Designing an antibody against a UreE-like protein

The target is a urease accessory UreE-like protein from Chthoniobacter, possibly a single domain of it. Its sequence is: MELIYHALSEQPESLPVLRIPVERLTLAKRRWRGVAEDGQEFGFDLETPLADGAAVFQSEVAVYVLAQKYEPVLEVRTSECGVRNGGDAARLGWMIGNLHFQIEIVEDVVRVMDDPAVRQLFEREGIIYSACKRVFHPLSGGHRH

The site takes in helix residue E123, strand residues S130, C132, K133 and R134, and loop residues Y70, E80, G126, I128 and Y129. The binder is an antibody Fv, and it starts as: VH: EVQLQESGPSLVKPSQTLSLTCSVTGDRVSEEEWSWIRKFPGNKLEYMGYIDYDGDTYYHPSLKSRISITRDTSKNQYYLQLNSVTTEDTATYYCASTEEFVWGAGTTVTVSS VL: DIVLTQSPATLSVTPGDSVSLSCRASQSVSLHLHWYQQKSHESPRLLIKYASILDSGIPSRFSGSGSGTDFTLSINSVETEDFGMYFCQQDRRKPYTFGGGTKLEIK

Computed backbone of the complex, before any changes:
Amino acid sequence: MELIYHALSEQPESLPVLRIPVERLTLAKRRWRGVAEDGQEFGFDLETPLADGAAVFQSEVAVYVLAQKYEPVLEVRTSECGVRNGGDAARLGWMIGNLHFQIEIVEDVVRVMDDPAVRQLFEREGIIYSACKRVFHPLSGGHRH
Amino acid sequence: EVQLQESGPSLVKPSQTLSLTCSVTGDRVSEEEWSWIRKFPGNKLEYMGYIDYDGDTYYHPSLKSRISITRDTSKNQYYLQLNSVTTEDTATYYCASTEEFVWGAGTTVTVSS
Amino acid sequence: DIVLTQSPATLSVTPGDSVSLSCRASQSVSLHLHWYQQKSHESPRLLIKYASILDSGIPSRFSGSGSGTDFTLSINSVETEDFGMYFCQQDRRKPYTFGGGTKLEIK
Repeated sequence: MELIYHALSEQPESLPVLRIPVERLTLAKRRWRGVAEDGQEFGFDLETPLADGAAVFQSEVAVYVLAQKYEPVLEVRTSECGVRNGGDAARLGWMIGNLHFQIEIVEDVVRVMDDPAVRQLFEREGIIYSACKRVFHPLSGGHRH
Repeated sequence: EVQLQESGPSLVKPSQTLSLTCSVTGDRVSEEEWSWIRKFPGNKLEYMGYIDYDGDTYYHPSLKSRISITRDTSKNQYYLQLNSVTTEDTATYYCASTEEFVWGAGTTVTVSS
Repeated sequence: DIVLTQSPATLSVTPGDSVSLSCRASQSVSLHLHWYQQKSHESPRLLIKYASILDSGIPSRFSGSGSGTDFTLSINSVETEDFGMYFCQQDRRKPYTFGGGTKLEIK
């Protein structure tokens, strides 16, 4: 098992990339264990959490990078859901935030974790949503570490 | 533009395994959820299952004991395997993109002695 | 399983007529109901997603409405290219299911 204390300062351009899959909430931790695509084990003991995509280890044959896993999310495309103006979009965000869920905004899409409470809210309010999987990077303003 | 094309045998004998390939262009198999759907004689459609971008699968409960959906990301293909077929598995088989709602052209498979 | 019942089974019309096709779910699917068209020797084509959202490239004479258990696909002024089969599909609850179809044919 390789021990990792910080990200690499530089990433070699010519080496193949191997991924270390990691859950979003685990990636937010300072101490955790992961297994890369080739079976190589890593232990993390960090001063600060690393970001999705960080390069963490280089062998003679590969560079190992963190790869945040996809997770179930609900998406509302505000241009399609009947949002009449910025006030309607703000109300959507406020309702989700009032349930204590974080959101991610990508272009005209509002993304939130797939949870029965959020599904119930959307169905009650007549909000069109799709269920899918994404690499979810919520806005950080609602949570403290 | 996503395009899907089914390929495989048009005739399979009872008790054998039906194996179909879906070739995908215009998108990467690793980046979406991909379905198999079949249409029986008489226009009845059945959603058979899917494989998502991380390789997790869902199967219709009535098929769960004999269906397998797999993929090969290097060939940009995904596959249907249906074991122990009977004449009731005679249908047109479609591959489809779940998130884009796009269907392949379909391939008709007859299960007959 | 959620059963989707389409009516009528066959609808005979003259080009220029306006028509409505029904899809009824055995239990609520909220807005998770989609409409497909399938012409002879073709694969299904998405018309309407999530009950009412017209897919890109679909003519504006098509529209969808409804929520919960009762859904309608409307075609305003049917054109000759519209004849074929129409299916509804739900994906709110597994197993995902399709309706039995409505055949739109020339009178």

Binder residues are prefixed H: for the heavy chain or L: for the light, and are numbered sequentially along each chain. Residues without a prefix belong to the target. All structures and outcomes here are computed predictions, not laboratory measurements. Each round mutates the running best and is compared with it.

Problem: What does H:E99→F/L:S30→K/L:Y50→L, spanning CDR-H3, CDR-L1 and CDR-L2, do to the starting design?

Solution: It is predicted to be very damaging, and the antibody can no longer be placed reliably on the target. Originally H:E99 forms a salt bridge with R134, L:S30 rests against E123 and L:Y50 against I128. Phenylalanine cannot pair with arginine's charge, and leucine lacks tyrosine's broad ring. Either loss could matter, but the mutations are not tested separately.

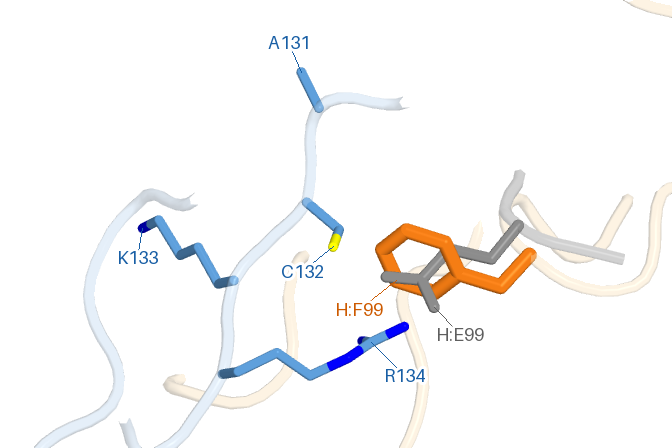
H:E99→F is overlaid on the earlier pose near C132, K133 and R134, with the old side chain gray, the new one orange and the target blue. Throughout, dashed lines are the polar contacts of just the one model drawn; the discussion ignores those that don't recur across predictions.

Problem: How does L:L31→I, in CDR-L1, fare?

Solution: The variant is far less likely to bind, by the model, and has no dependable pose. The leucine only grazes G126 and I128, so its contacts do not explain so large an effect. Isoleucine branches closer to the backbone, which may disturb the loop's shape.

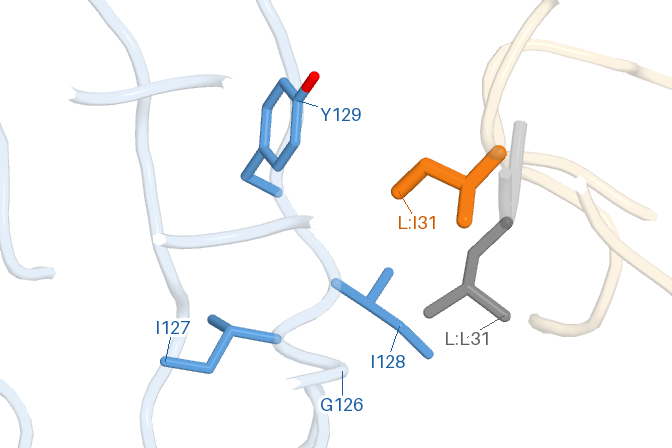
L:L31→I is shown with target residues G126 to Y129.

Problem: What follows from L:S52→K, in CDR-L2?

Solution: This gives a better predicted binder and becomes the running best. Serine has no lasting contact with the target, whereas lysine reaches I128. The gain probably comes from laying the hydrocarbon part of a long side chain against that hydrophobic residue.

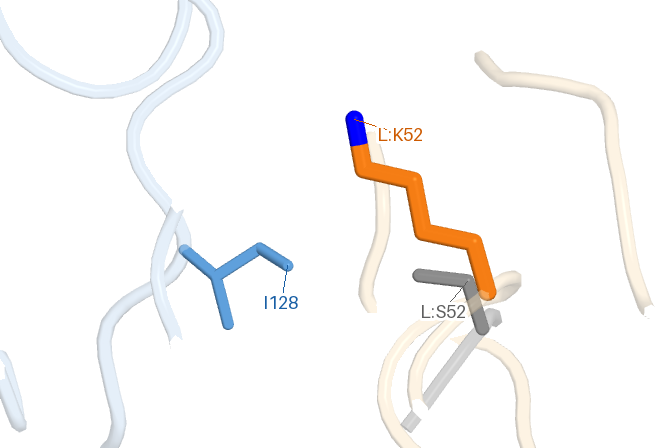
L:S52→K is shown with I128.

Problem: What about L:K52→S/L:R92→G, in CDR-L2 and CDR-L3?

Solution: The pair is far inferior by the score, with no trustworthy pose. It removes both the lysine that touches I128 and the arginine that forms a salt bridge with E123. Since the starting design docks with serine at L:52, suspicion falls on the glycine, which gives up the charge and may also loosen CDR-L3.

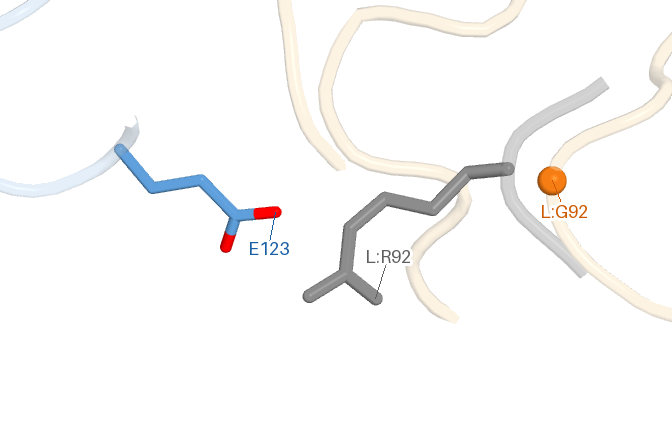
L:R92→G is shown with E123.

Problem: How does the model judge L:L31→R/L:I53→Q/L:R92→N, one mutation in each light-chain CDR?

Solution: The set is expected to reduce affinity sharply, and the docking becomes uncertain. In the running best, L:L31 lies against G126 and I128, L:I53 against E80 and I128, and L:R92 pairs with E123. Polar replacements plausibly suit I128 poorly, and asparagine cannot form a salt bridge, though the blame cannot be apportioned.

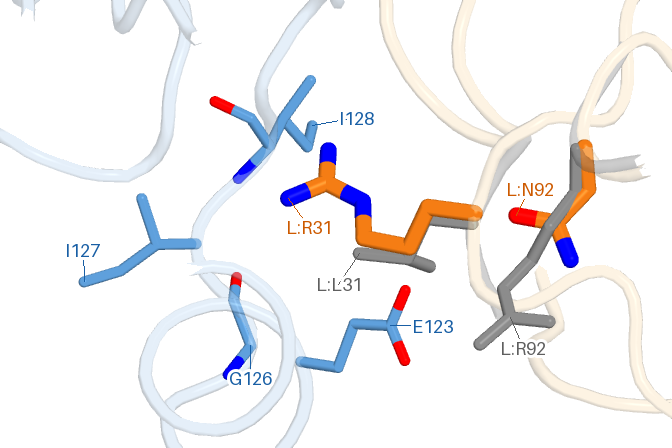
L:L31→R/L:R92→N is overlaid on the earlier pose near E123, G126 and I128.

Problem: What happens with H:S30→N/L:L31→K/L:H32→F, in CDR-H1 and CDR-L1?

Solution: The result is a much poorer predicted binder that finds no convincing position. Beforehand, H:S30 just brushes Y70, L:L31 meets G126 and I128, and L:H32 sits against Y129. Lysine brings charge to a largely nonpolar spot, and phenylalanine keeps a ring but drops histidine's polar nitrogens. Any of the mutations could be responsible.

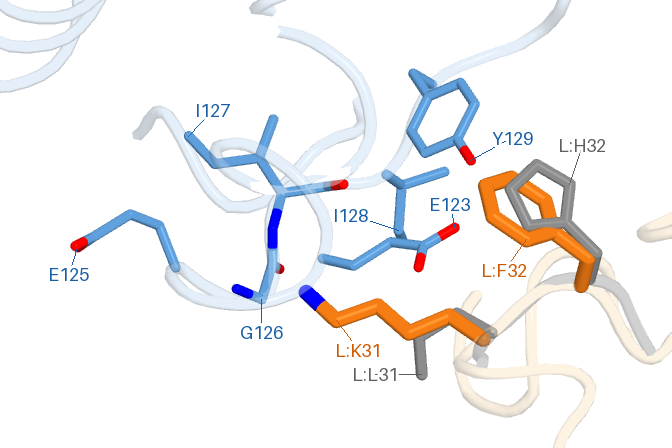
L:H32→F/L:L31→K is overlaid on the earlier pose near G126, I128 and Y129.

Problem: Where does L:S30→A/L:R93→T, in CDR-L1 and CDR-L3, lead?

Solution: The pair is predicted to be advantageous and is carried forward. Alanine lies against E123 just as serine does, so the hydroxyl appears dispensable. Neither arginine nor threonine at L:93 keeps hold of the target. The contacts leave the gain unexplained, and neither mutation can claim it alone.

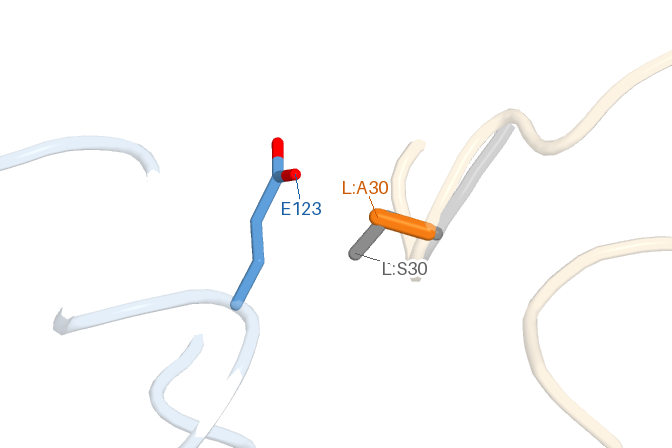
L:S30→A is shown with E123.

Problem: What is the effect of H:S30→T/H:T98→H, in CDR-H1 and CDR-H3?

Solution: The variant is superior by the score and takes over as the running best. H:30 still only skims Y70, and H:98 has no stable contact before or after. Elsewhere, H:E31 gains a hydrogen bond to Y70 while H:Y53 loses one to R134. The benefit may therefore be indirect, through a small shift in the heavy-chain loops.

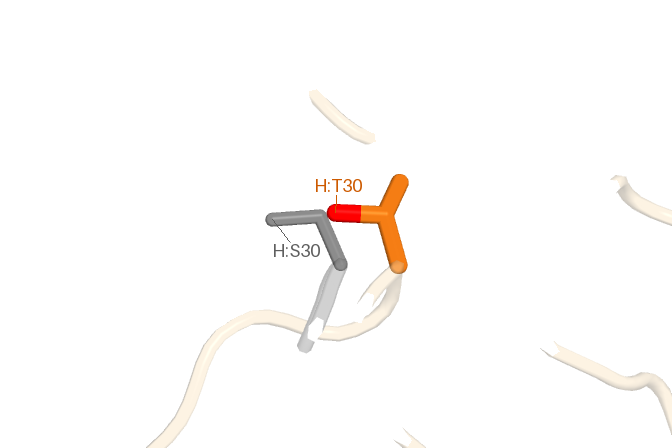
H:S30→T is shown, with no target residue close enough to draw.

Problem: How does H:D52→Q, in CDR-H2, turn out?

Solution: It is expected to reduce affinity. Aspartate both touches K133 and forms a salt bridge with it, while neutral glutamine only touches it. H:Y53 gains packing and a hydrogen bond with R134, but H:E31 loses its bond to Y70. This single mutation suggests that K133 wants a negative charge here as well as a close neighbour.

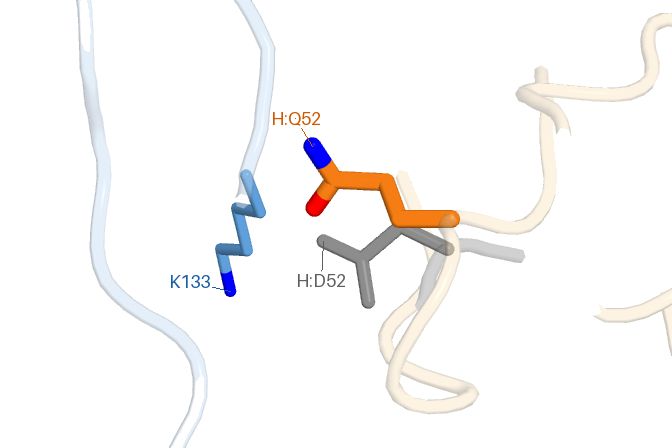
H:D52→Q is shown with K133.

Problem: What comes of L:H32→I/L:K49→Q, in CDR-L1 and the framework just before CDR-L2?

Solution: By the model, the antibody is much less likely to bind, and its placement is unreliable. In the running best, L:H32 both rests on Y129 and hydrogen-bonds to it, and L:K49 forms a salt bridge with E80. Isoleucine's side chain cannot hydrogen-bond and glutamine has no charge, so either or both may underlie the drop.

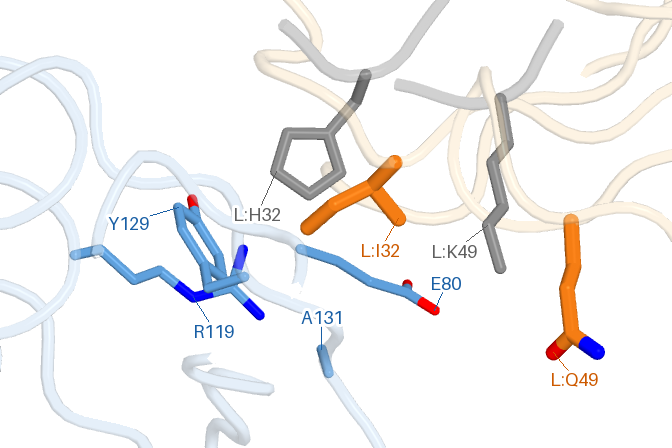
L:H32→I/L:K49→Q is shown with E80, R119, Y129 and A131.

Problem: How does H:D52→R/L:L31→E/L:R92→L, in CDR-H2, CDR-L1 and CDR-L3, compare?

Solution: It is far inferior by the score, and no credible pose emerges. Arginine puts a positive charge where aspartate pairs with K133, which should be repulsive. Glutamate replaces the leucine lying against G126, and leucine at L:92 cannot bridge to E123. Each is a plausible contributor.

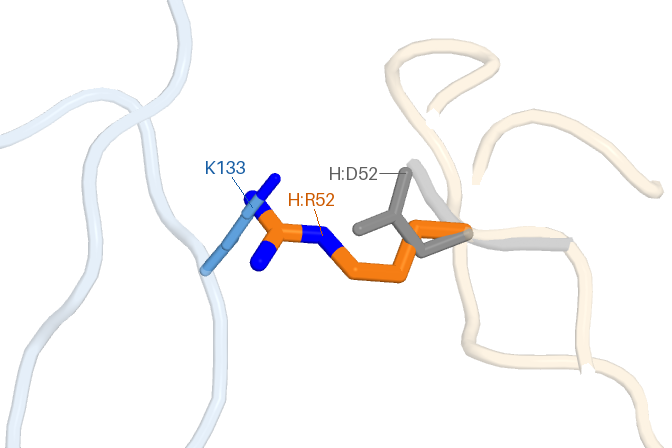
H:D52→R is overlaid on the earlier pose beside K133.

Problem: What does H:D54→G, in CDR-H2, bring?

Solution: It is predicted to be severely damaging, although a pose remains. The salt bridge to K133 disappears, and glycine makes no lasting contact in its place. H:E31 again loses its hydrogen bond to Y70 as H:Y53 gains one to R134. The neighbouring aspartates apparently cannot cover for this one, and glycine's flexibility may add to the cost.

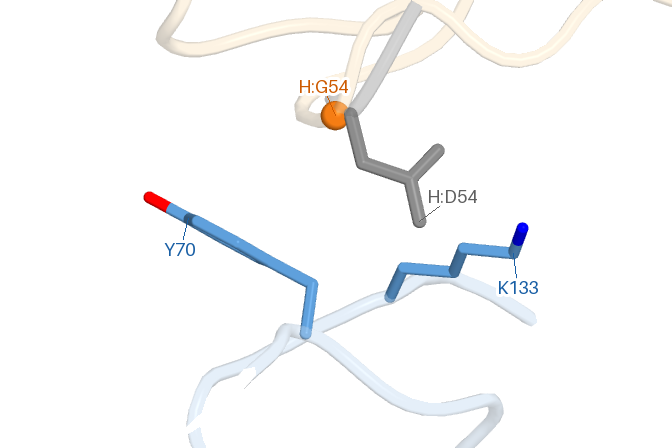
H:D54→G is shown with Y70 and K133.

Problem: What is the verdict on L:A30→I/L:Y50→H, in CDR-L1 and CDR-L2?

Solution: This is a far poorer predicted binder. Isoleucine still meets E123, but histidine touches only I128, where tyrosine also reaches S130. L:L31 loses contact with G126, and the bond from H:E31 to Y70 goes too. Extra bulk at L:30, a smaller ring at L:50, or both may shift how the antibody sits.

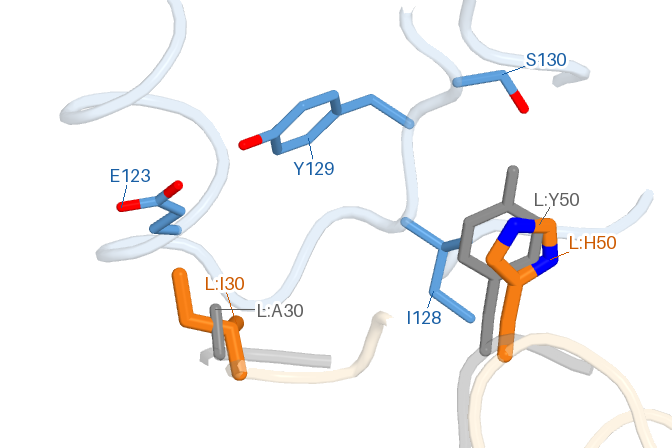
L:Y50→H/L:A30→I is shown with E123, I128, Y129 and S130.

Problem: What happens with H:D56→E/L:R92→N, in CDR-H2 and CDR-L3?

Solution: The variant is less likely to bind, by the model. The longer glutamate preserves the salt bridge to K133, but asparagine loses the one to E123, and L:L31 leaves G126. The missing arginine is the likelier cause, though it is not isolated. A pose survives here, so the E123 bridge seems helpful without being essential for docking.

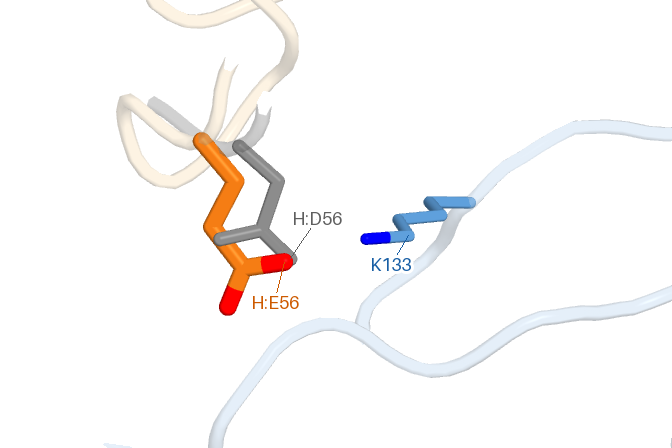
H:D56→E is shown with K133.

Problem: How does H:R28→S/H:E32→D/H:F101→G, in CDR-H1 and CDR-H3, fare?

Solution: The set is expected to enhance affinity and becomes the running best. None of these positions holds a contact with the target before or after, but H:D54 now lies against K133 in addition to pairing with its charge. The smaller side chains may let the loops settle closer, though which one matters is unknown.

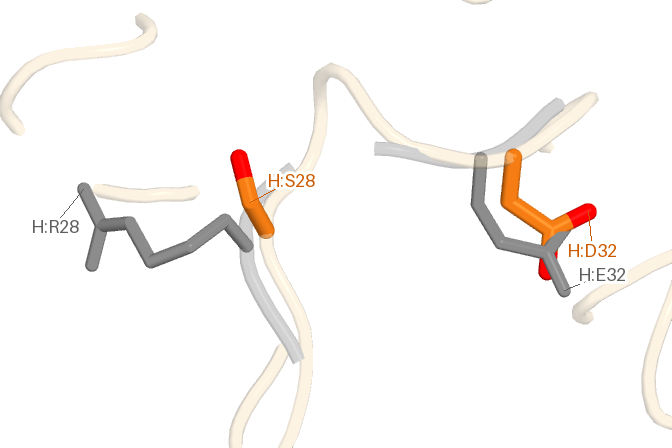
H:R28→S/H:E32→D is shown, with no target residue near enough to draw.

That design is the overall best, a far better predicted binder than the start, with a confidently modelled interface. It carries H:R28→S/H:S30→T/H:E32→D/H:T98→H/H:F101→G and L:S30→A/L:S52→K/L:R93→T, and its sequence is: VH: EVQLQESGPSLVKPSQTLSLTCSVTGDSVTEDEWSWIRKFPGNKLEYMGYIDYDGDTYYHPSLKSRISITRDTSKNQYYLQLNSVTTEDTATYYCASHEEGVWGAGTTVTVSS VL: DIVLTQSPATLSVTPGDSVSLSCRASQSVALHLHWYQQKSHESPRLLIKYAKILDSGIPSRFSGSGSGTDFTLSINSVETEDFGMYFCQQDRTKPYTFGGGTKLEIK

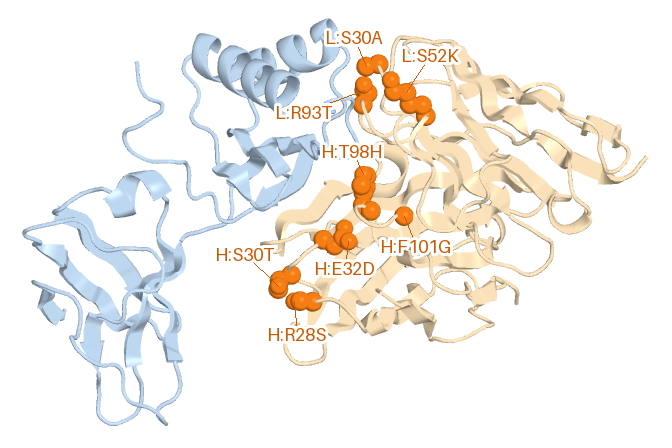
The final complex has the target in pale blue, the binder in pale orange and the side chains that differ from the start as orange spheres.

The predictions favor, above all, acidic side chains around target K133. H:D52 and H:D54 have the clearest support, since each suffers when replaced alone, and H:D56 completes the cluster. H:E99 pairs with R134 nearby. H:Y53 lays its ring against Y70, C132 and K133, while H:E31 and the backbone of H:T30 hydrogen-bond to Y70.

On the light chain, the favored designs keep positive charges at L:K49 for E80 and L:R92 for E123, with small L:A30 also beside E123. L:Y50 and L:I53 give I128 aromatic and aliphatic cover, and L:H32 sets a polar ring against Y129. Most of this evidence comes from combined mutations. Leucine at L:31 and lysine at L:52 are each preferred in a single-mutation comparison, although neither is a prominent contact in the final model.

The predictions argue against removing or reversing the paired charges, shrinking the L:Y50 ring, or replacing L:L31, even with isoleucine. They favor keeping this core intact and varying the loop positions at its edge.